# Nanobody design against a Gallaecimonas pentaromativorans response regulator transcription factor

Target, a response regulator transcription factor from Gallaecimonas pentaromativorans: MSTPSLVAIVDDEAPIRAALNSLVRVLGYQAVEFDCAEAFLASAAYSHSQCQCLIVDVQMPGMSGLELLDKLKNEANPLPVIIISAHFESKTKQKPDGALCMLSKPFSAEQMIACLDEALSA

Starting nanobody, numbered sequentially along the chain: DVQLVESGGGLVQPGGSLRLSCAASESTSLSGTMAWYRQGPGEQRELVAVILSNDRTAYADSVKGRFTISRDNAKNMVYLLMSNLRPEDTAVYYCNRSLFGPWGQGTQVTVSS

A model of the two together, with the target as the first chain:
């Protein structure tokens, strides 16, 4: 009946994007991949609000995942954002203001599924 | 650190069946969310089946209707029953609770006439 929710995946590492894409699709959602924040910002997923959740890595060339999150926050964009980060960058344990979830790599499939459920249940 | 051991792979004809097994040490329970992944030659690893902690299952479109994930909590085992196998199912198969490893040796499935 309804169109499956679209999840945008922004990470500069192809194996990471592939793993996340695979999980998202297996859970019954659609996925679209971007290798940088700028590519996402140039896409219809962003400009036409076609996605219902964004998974973004913190460390990327160019715009970081935190900078992308801040941009969305400054636009008052309600898009749920799941931040993923390398082990060393997430030592504070506090998720960034405006993010739905923050997951430290390596994280389990169960952790990501819980975040996706929260992002897409409403 | 979890040590997972995959087994049950082999050489089969198209249309054939195999059952893969995933075992862990006694100190690690496989009753939570578990998944099977595969990596074909020159390909990226993909998730093909997941079983959630509440035993709900989900599958990649490429294997739906042909593969069944299951577990036996008493034996602390997870299985992947593969039927109607196709050449594109040729891959090393891995089980894991994590998306990013660490990975075991996996078990090779080769579908060839």
């Amino acid at each position: 009946m309804s169109t499956p929710s679209l999840v945008a995946i922004v990470d500069d590492e192809a194996p990471i994007r592939a793993a996340l894409n695979s999980l998202v699709r297996v859970l019954g959602y659609q996925a679209v991949e971007f290798d940088c924040a700028e590519a996402f910002l140039a896409s219809a997923a962003y400009s036409h609000s076609q996605c219902q959740c964004l998974i973004v890595d913190v460390q990327m060339p160019g715009m970081s995942g935190l900078e992308l999150l801040d941009k969305l926050k400054n636009e008052a964009n309600p898009l749920p954002v799941i931040i993923i980060s390398a082990h060393f960058e997430s030592k504070t344990k506090q998720k960034p203001d405006g993010a739905l979830c923050m997951l430290s790599k390596p994280f389990s499939a169960e952790q990501m599924i819980a975040c996706l459920d929260e992002a897409l249940s409403a | 650190d979890v040590q997972l051991v995959e087994s049950g792979g082999g050489l089969v004809q198209p249309g054939g069946s195999l059952r893969l097994s995933c075992a862990a040490s006694e100190s690690t329970s496989l009753s939570g969310t578990m998944a099977w992944y595969r990596q074909g030659p020159g390909e990226q690893r993909e998730l093909v089946a997941v079983i959630l902690s509440n035993d709900r299952t989900a599958y990649a479109d490429s294997v739906k209707g042909r593969f069944t994930i299951s577990r036996d909590n008493a034996k602390n085992m997870v299985y992947l029953l593969m039927s109607n196998l196709r050449p594109e199912d040729t891959a090393v198969y891995y089980c894991n609770r994590s998306l990013f490893g660490p990975w075991g040796q996996g078990t090779q499935v080769t579908v060839s006439s």

All structures and binding effects described here come from computation, and however reasonable they look, none has been measured.

Round 1. Leu99 to Met, in the nanobody's CDR3, leaves predicted binding about the same. Methionine keeps leucine's contacts with the target's Leu23, Phe107 and Ala109 and also reaches Ala19 and Leu20. Framework Leu47, however, stops packing against target Ser22, which may offset the gain. The starting design remains the running best.

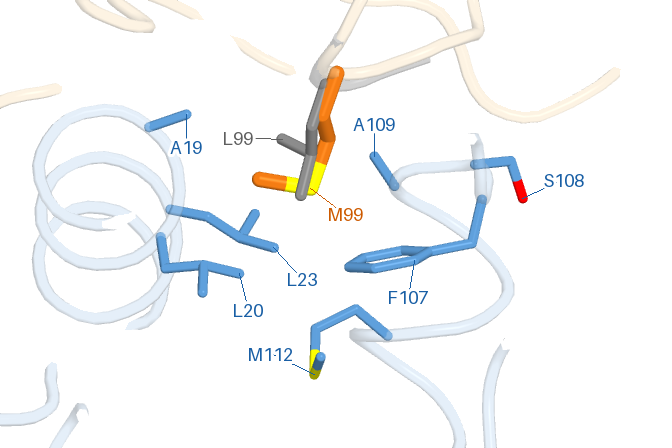
Leu99 to Met, with the old side chain in gray, the new one in orange, and target residues including Ala19, Leu20, Leu23 and Phe107 in blue. Dashes in these pictures mark polar contacts in a single prediction; the text follows the consensus of the predictions, so the two can differ.

Round 2. Ser53 to Asp, in CDR2, has a neutral predicted effect and is not kept. Serine only grazes the target's Glu110. Aspartate puts a second negative charge near that glutamate, with no evident cost in this design.

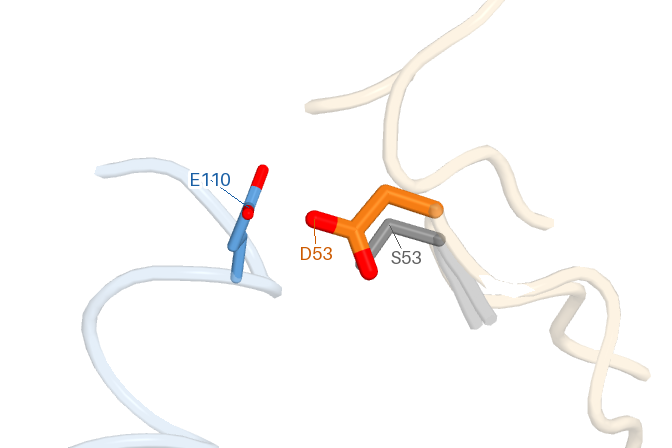
Ser53 to Asp beside target Glu110.

Round 3. Arg97 to Lys, in CDR3, makes no real difference to predicted binding. Both residues hydrogen-bond to target Ala109 from backbone to backbone, a link that needs no particular side chain. The nanobody's Leu47 loses its packing with target Ser22. Arg97 stays.

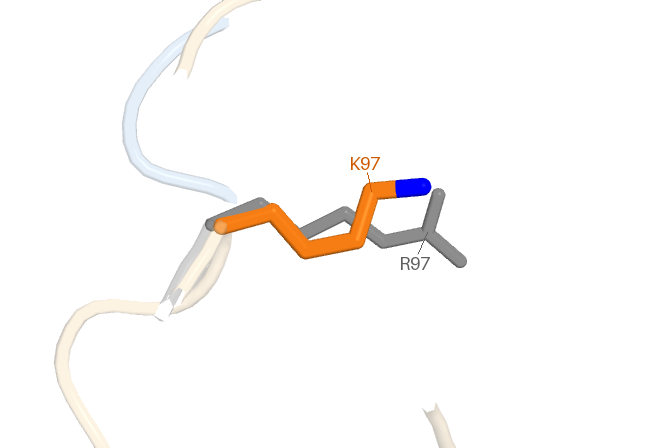
Arg97 to Lys, with no target residue near enough to be drawn.

Round 4. With Phe100 to Thr, in CDR3, the nanobody is predicted to bind better. Phenylalanine lies against the target's Ile16, Ala19 and Phe107, while threonine keeps Ile16 and Phe107 and trades Ala19 for Pro106. A compact, partly polar side chain may fit better where the target's helix meets its loop. Although CDR2 Ala58 loses contact with target Val26, this design becomes the running best.

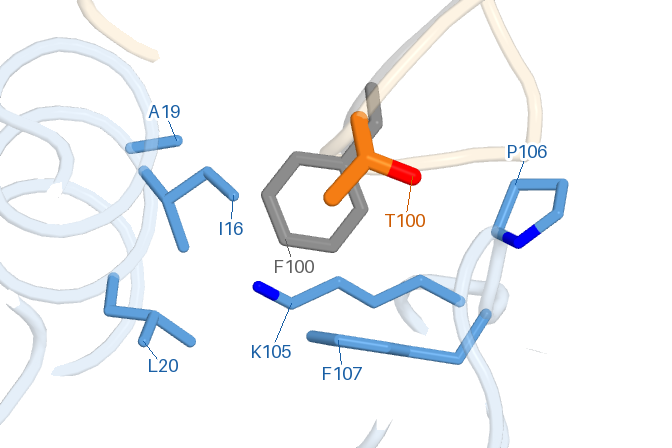
Phe100 to Thr among target residues including Ile16, Ala19, Pro106 and Phe107.

Round 5. For Gly101 to Phe, in CDR3, the predicted effect is strongly negative. Glycine just brushes target Pro106, and the mutant cannot be placed reliably on the target, so contacts do not explain the drop. The loop may need glycine's small size or backbone freedom. Gly101 is retained.

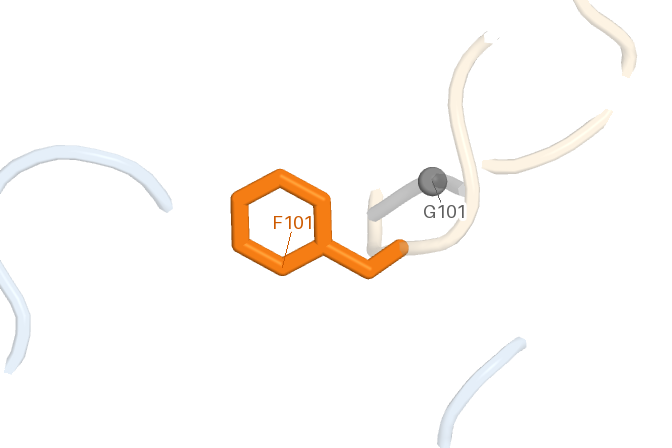
Gly101 to Phe, with no target residue within drawing range.

Round 6. Tyr59 to Ile in CDR2 and Ser98 to Arg in CDR3 give a design predicted to bind much worse. In the running best, Tyr59 scarcely meets target Val26, while Ser98 hydrogen-bonds to the backbone of target Phe107. A long arginine might not fit so close to that backbone, but the modelled complex is too uncertain to show this, and either mutation could be responsible. Both are dropped.

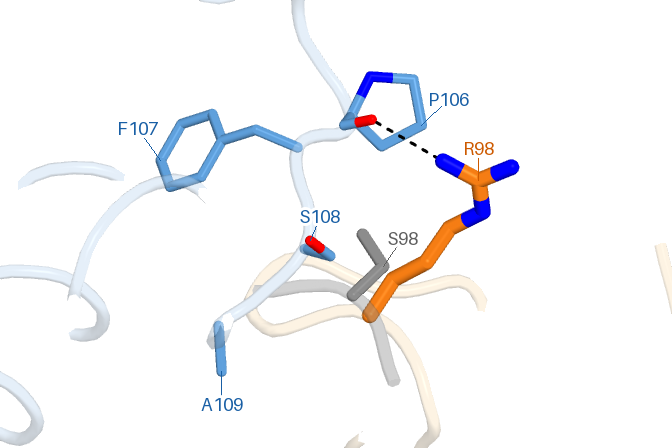
Ser98 to Arg beside target Pro106, Phe107, Ser108 and Ala109.

Round 7. Thr33 to Asn in CDR1, together with Ser98 to Arg, has a strongly negative predicted effect. Thr33 touches the target's Ala109 and Glu110 and hydrogen-bonds to the latter, so the pair replaces two hydrogen-bonding residues. No dependable binding arrangement emerges, and neither mutation is kept. Arg98 is a suspect because round 6 shares it, though it is not tested alone.

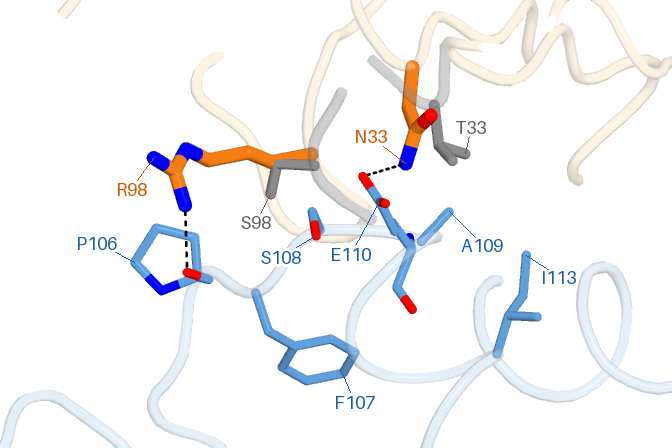
Thr33 to Asn and Ser98 to Arg, with target residues including Phe107, Ala109 and Glu110.

Round 8. After Thr100 to Val, the design is predicted to bind worse. Valine still touches the target's Ile16 and Pro106 but loses Phe107, and renewed contact between nanobody Ala58 and target Val26 does not compensate. The two side chains have nearly the same shape, which suggests that threonine's hydroxyl matters, although no hydrogen bond is seen for it. Thr100 stays.

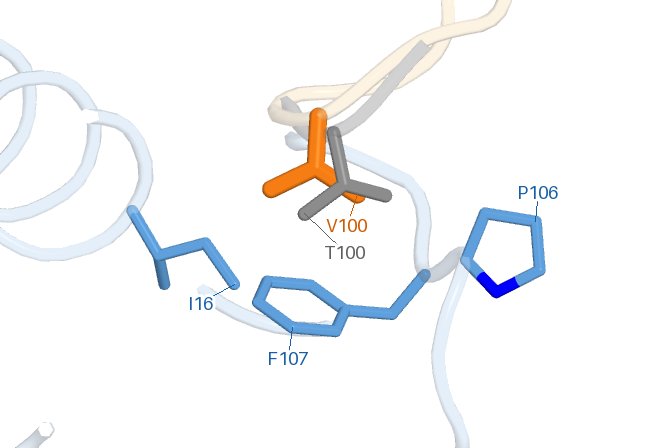
Thr100 to Val against target Ile16, Pro106 and Phe107.

Round 9. Gly101 to Leu is predicted to make binding much worse and is discarded. Glycine has only a marginal contact with target Pro106 to lose, yet the mutant has no trustworthy position on the target. With aromatic and aliphatic replacements faring alike, a disturbed CDR3 shape is a plausible cause.

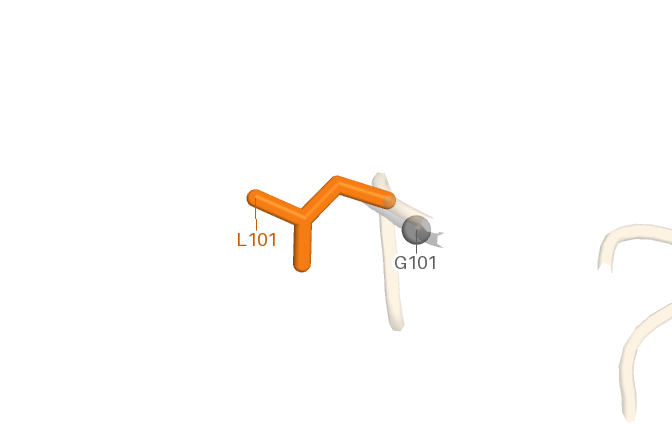
Gly101 to Leu, with no target residue close enough to appear.

Round 10. The predicted effect of Tyr59 to Arg with Ser98 to Tyr is strongly negative. The complex is again too uncertain to show what becomes of Ser98's hydrogen bond to target Phe107 or Tyr59's faint contact with target Val26. Crowding at position 98 would fit rounds 6 and 7 too, but Arg59 may contribute. The running best is unchanged.

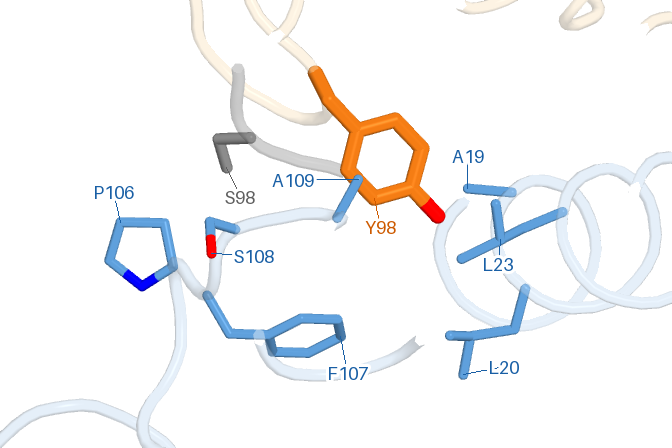
Ser98 to Tyr, with target residues including Leu23, Pro106, Phe107 and Ser108.

Round 11. Thr33 to Ser and Ser98 to Thr together have a positive predicted effect, and both enter the running best. Ser33 rests against target Glu110 without threonine's hydrogen bonds or its Ala109 contact. Thr98 exchanges serine's hydrogen bond for packing against the target's Pro106 and Phe107. Elsewhere, framework Gln44 reaches target Pro15, Ser53 gains a backbone hydrogen bond to target Glu110, and Leu99 reaches target Leu20. Leu47 loses its packing with target Ser22, and Arg97 its bond to target Ala109. The whole interface seems to settle differently, and neither mutation can be credited alone.

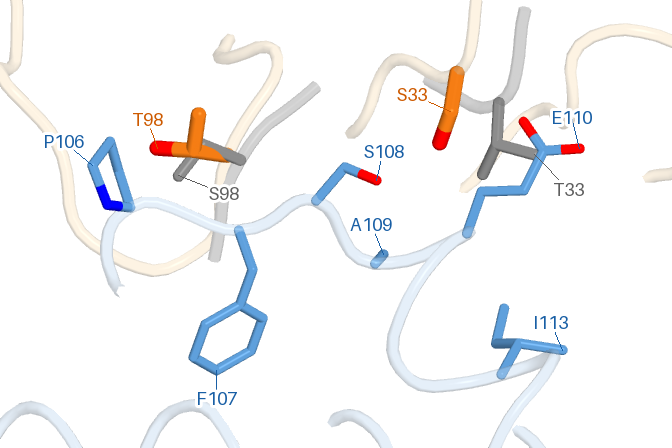
Thr33 to Ser and Ser98 to Thr, with target residues including Pro106, Phe107 and Glu110.

Round 12. With Ser53 to Asp, the nanobody is predicted to bind worse than the running best, so serine stays. Unlike in round 2, Ser53 now hydrogen-bonds to target Glu110. Aspartate gives up those bonds and sets its negative charge against the glutamate, while nanobody Gln44 loses target Pro15. The same mutation probably costs more because the position is now more closely engaged.

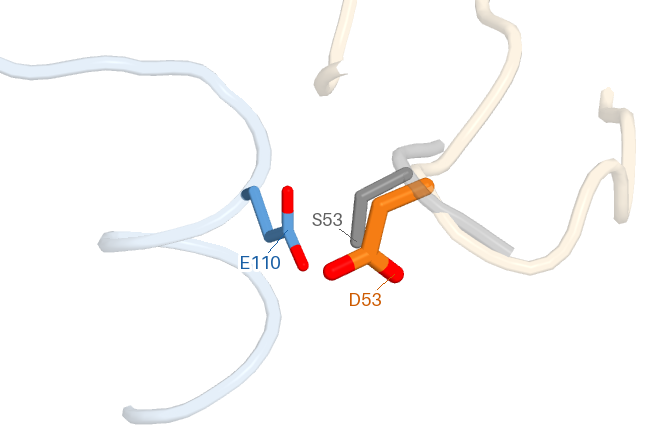
Ser53 to Asp next to target Glu110.

Round 13. Ser53 to Trp has a large negative predicted effect and is not kept. Tryptophan leans on target Glu110 but makes none of serine's hydrogen bonds, and a new bond from nanobody Ser33 to Glu110 does not make up for it. The site appears to suit a small, neutral hydrogen-bonding residue.

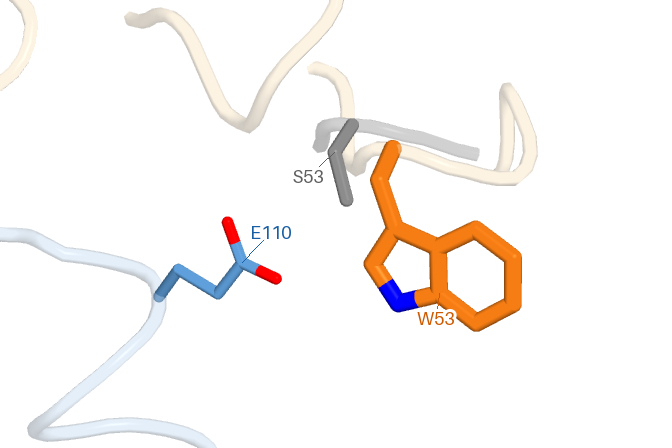
Ser53 to Trp beside target Glu110.

Round 14. Leu52 to Val, in CDR2, yields a design predicted to bind worse. Both side chains touch target Glu110, and nanobody Arg56 even gains a salt bridge to target Asp117. However, Gln44, Leu99 and Thr100 lose their contacts with the target's Pro15, Leu20 and Pro106, respectively. The shorter side chain may shift the nanobody enough to loosen packing elsewhere. Leu52 is retained.

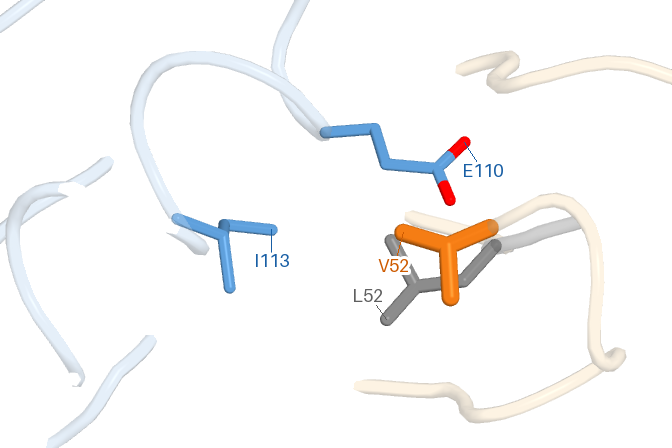
Leu52 to Val near target Glu110 and Ile113.

Round 15. For Thr98 to Glu, the predicted effect is negative. Glutamate still lies against the target's Pro106 and Phe107 and adds a hydrogen bond to the backbone of Ser108. Its neighbours lose contacts, though: Leu99 with target Ala109, and Thr100 with target Pro106. The longer, charged side chain may unsettle CDR3 packing. Thr98 stays.

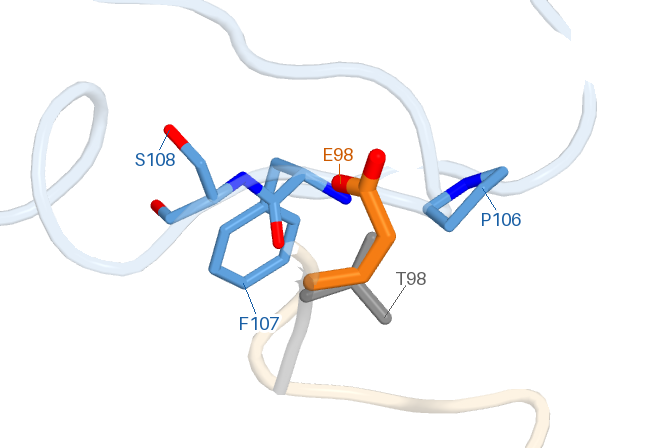
Thr98 to Glu with target Pro106, Phe107 and Ser108.

Round 16. With Leu99 to Met, the design is predicted to bind better and becomes the running best. Both residues contact the target's Ala19, Leu20, Leu23, Phe107, Ser108 and Ala109 and form a main-chain hydrogen bond with Phe107. The only contact that changes is the loss of Thr98's packing with target Phe107, so contacts do not explain the gain. Flexible methionine may fill this hydrophobic pocket better once positions 33, 98 and 100 have changed, which would account for the contrast with round 1.

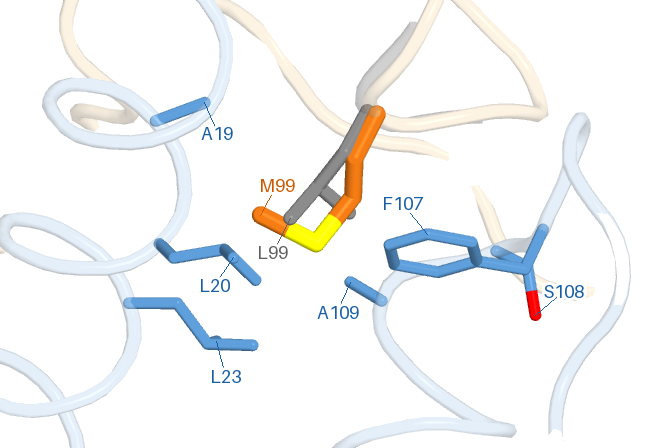
Leu99 to Met among target Ala19, Leu20, Leu23, Phe107, Ser108 and Ala109.

The best design overall carries Thr33 to Ser, Ser98 to Thr, Leu99 to Met and Phe100 to Thr. It is predicted to bind much better than the starting nanobody, and its interface is modelled with confidence.

Final nanobody: DVQLVESGGGLVQPGGSLRLSCAASESTSLSGSMAWYRQGPGEQRELVAVILSNDRTAYADSVKGRFTISRDNAKNMVYLLMSNLRPEDTAVYYCNRTMTGPWGQGTQVTVSS

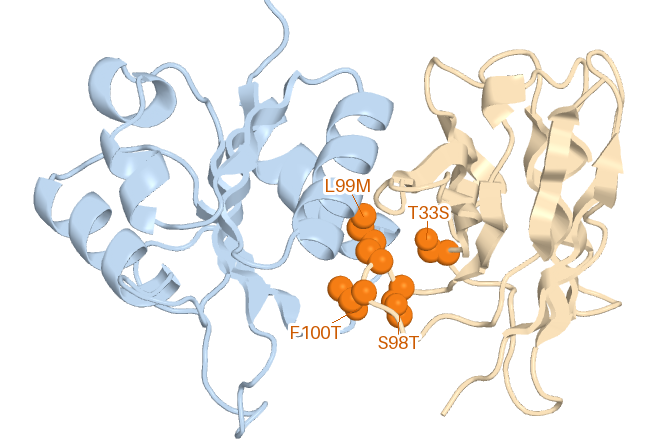
The final complex, with the target in pale blue, the nanobody in pale orange, and side chains that differ from the start as orange spheres.

For this target, the predictions favor an interface centred on CDR3 positions 98 to 100. Position 99 suits a flexible hydrophobic side chain, best as methionine in the final setting, lying between the target's Ala19, Leu20 and Leu23 and its Phe107 to Ala109 stretch. Compact residues flank it: threonine outperforms both phenylalanine and valine at 100, and threonine at 98 is favored together with Ser33. Around target Glu110, the preferred nanobody residues are Ser33, Leu52 and a hydrogen-bonding Ser53. The framework also contributes, with Gln44 against the target's Ala14, Pro15 and Ala18, and Leu47 against Leu23 and Val26 with a backbone hydrogen bond to Ser22.

The predictions disfavor large replacements for Gly101, negative charge or bulk at 53, valine at 52 and glutamate at 98. Arginine and tyrosine at 98 also look unfavorable, though they appear only in paired mutations. An added hydrogen bond or salt bridge does not improve predicted binding here when it comes with looser packing at positions 99 and 100.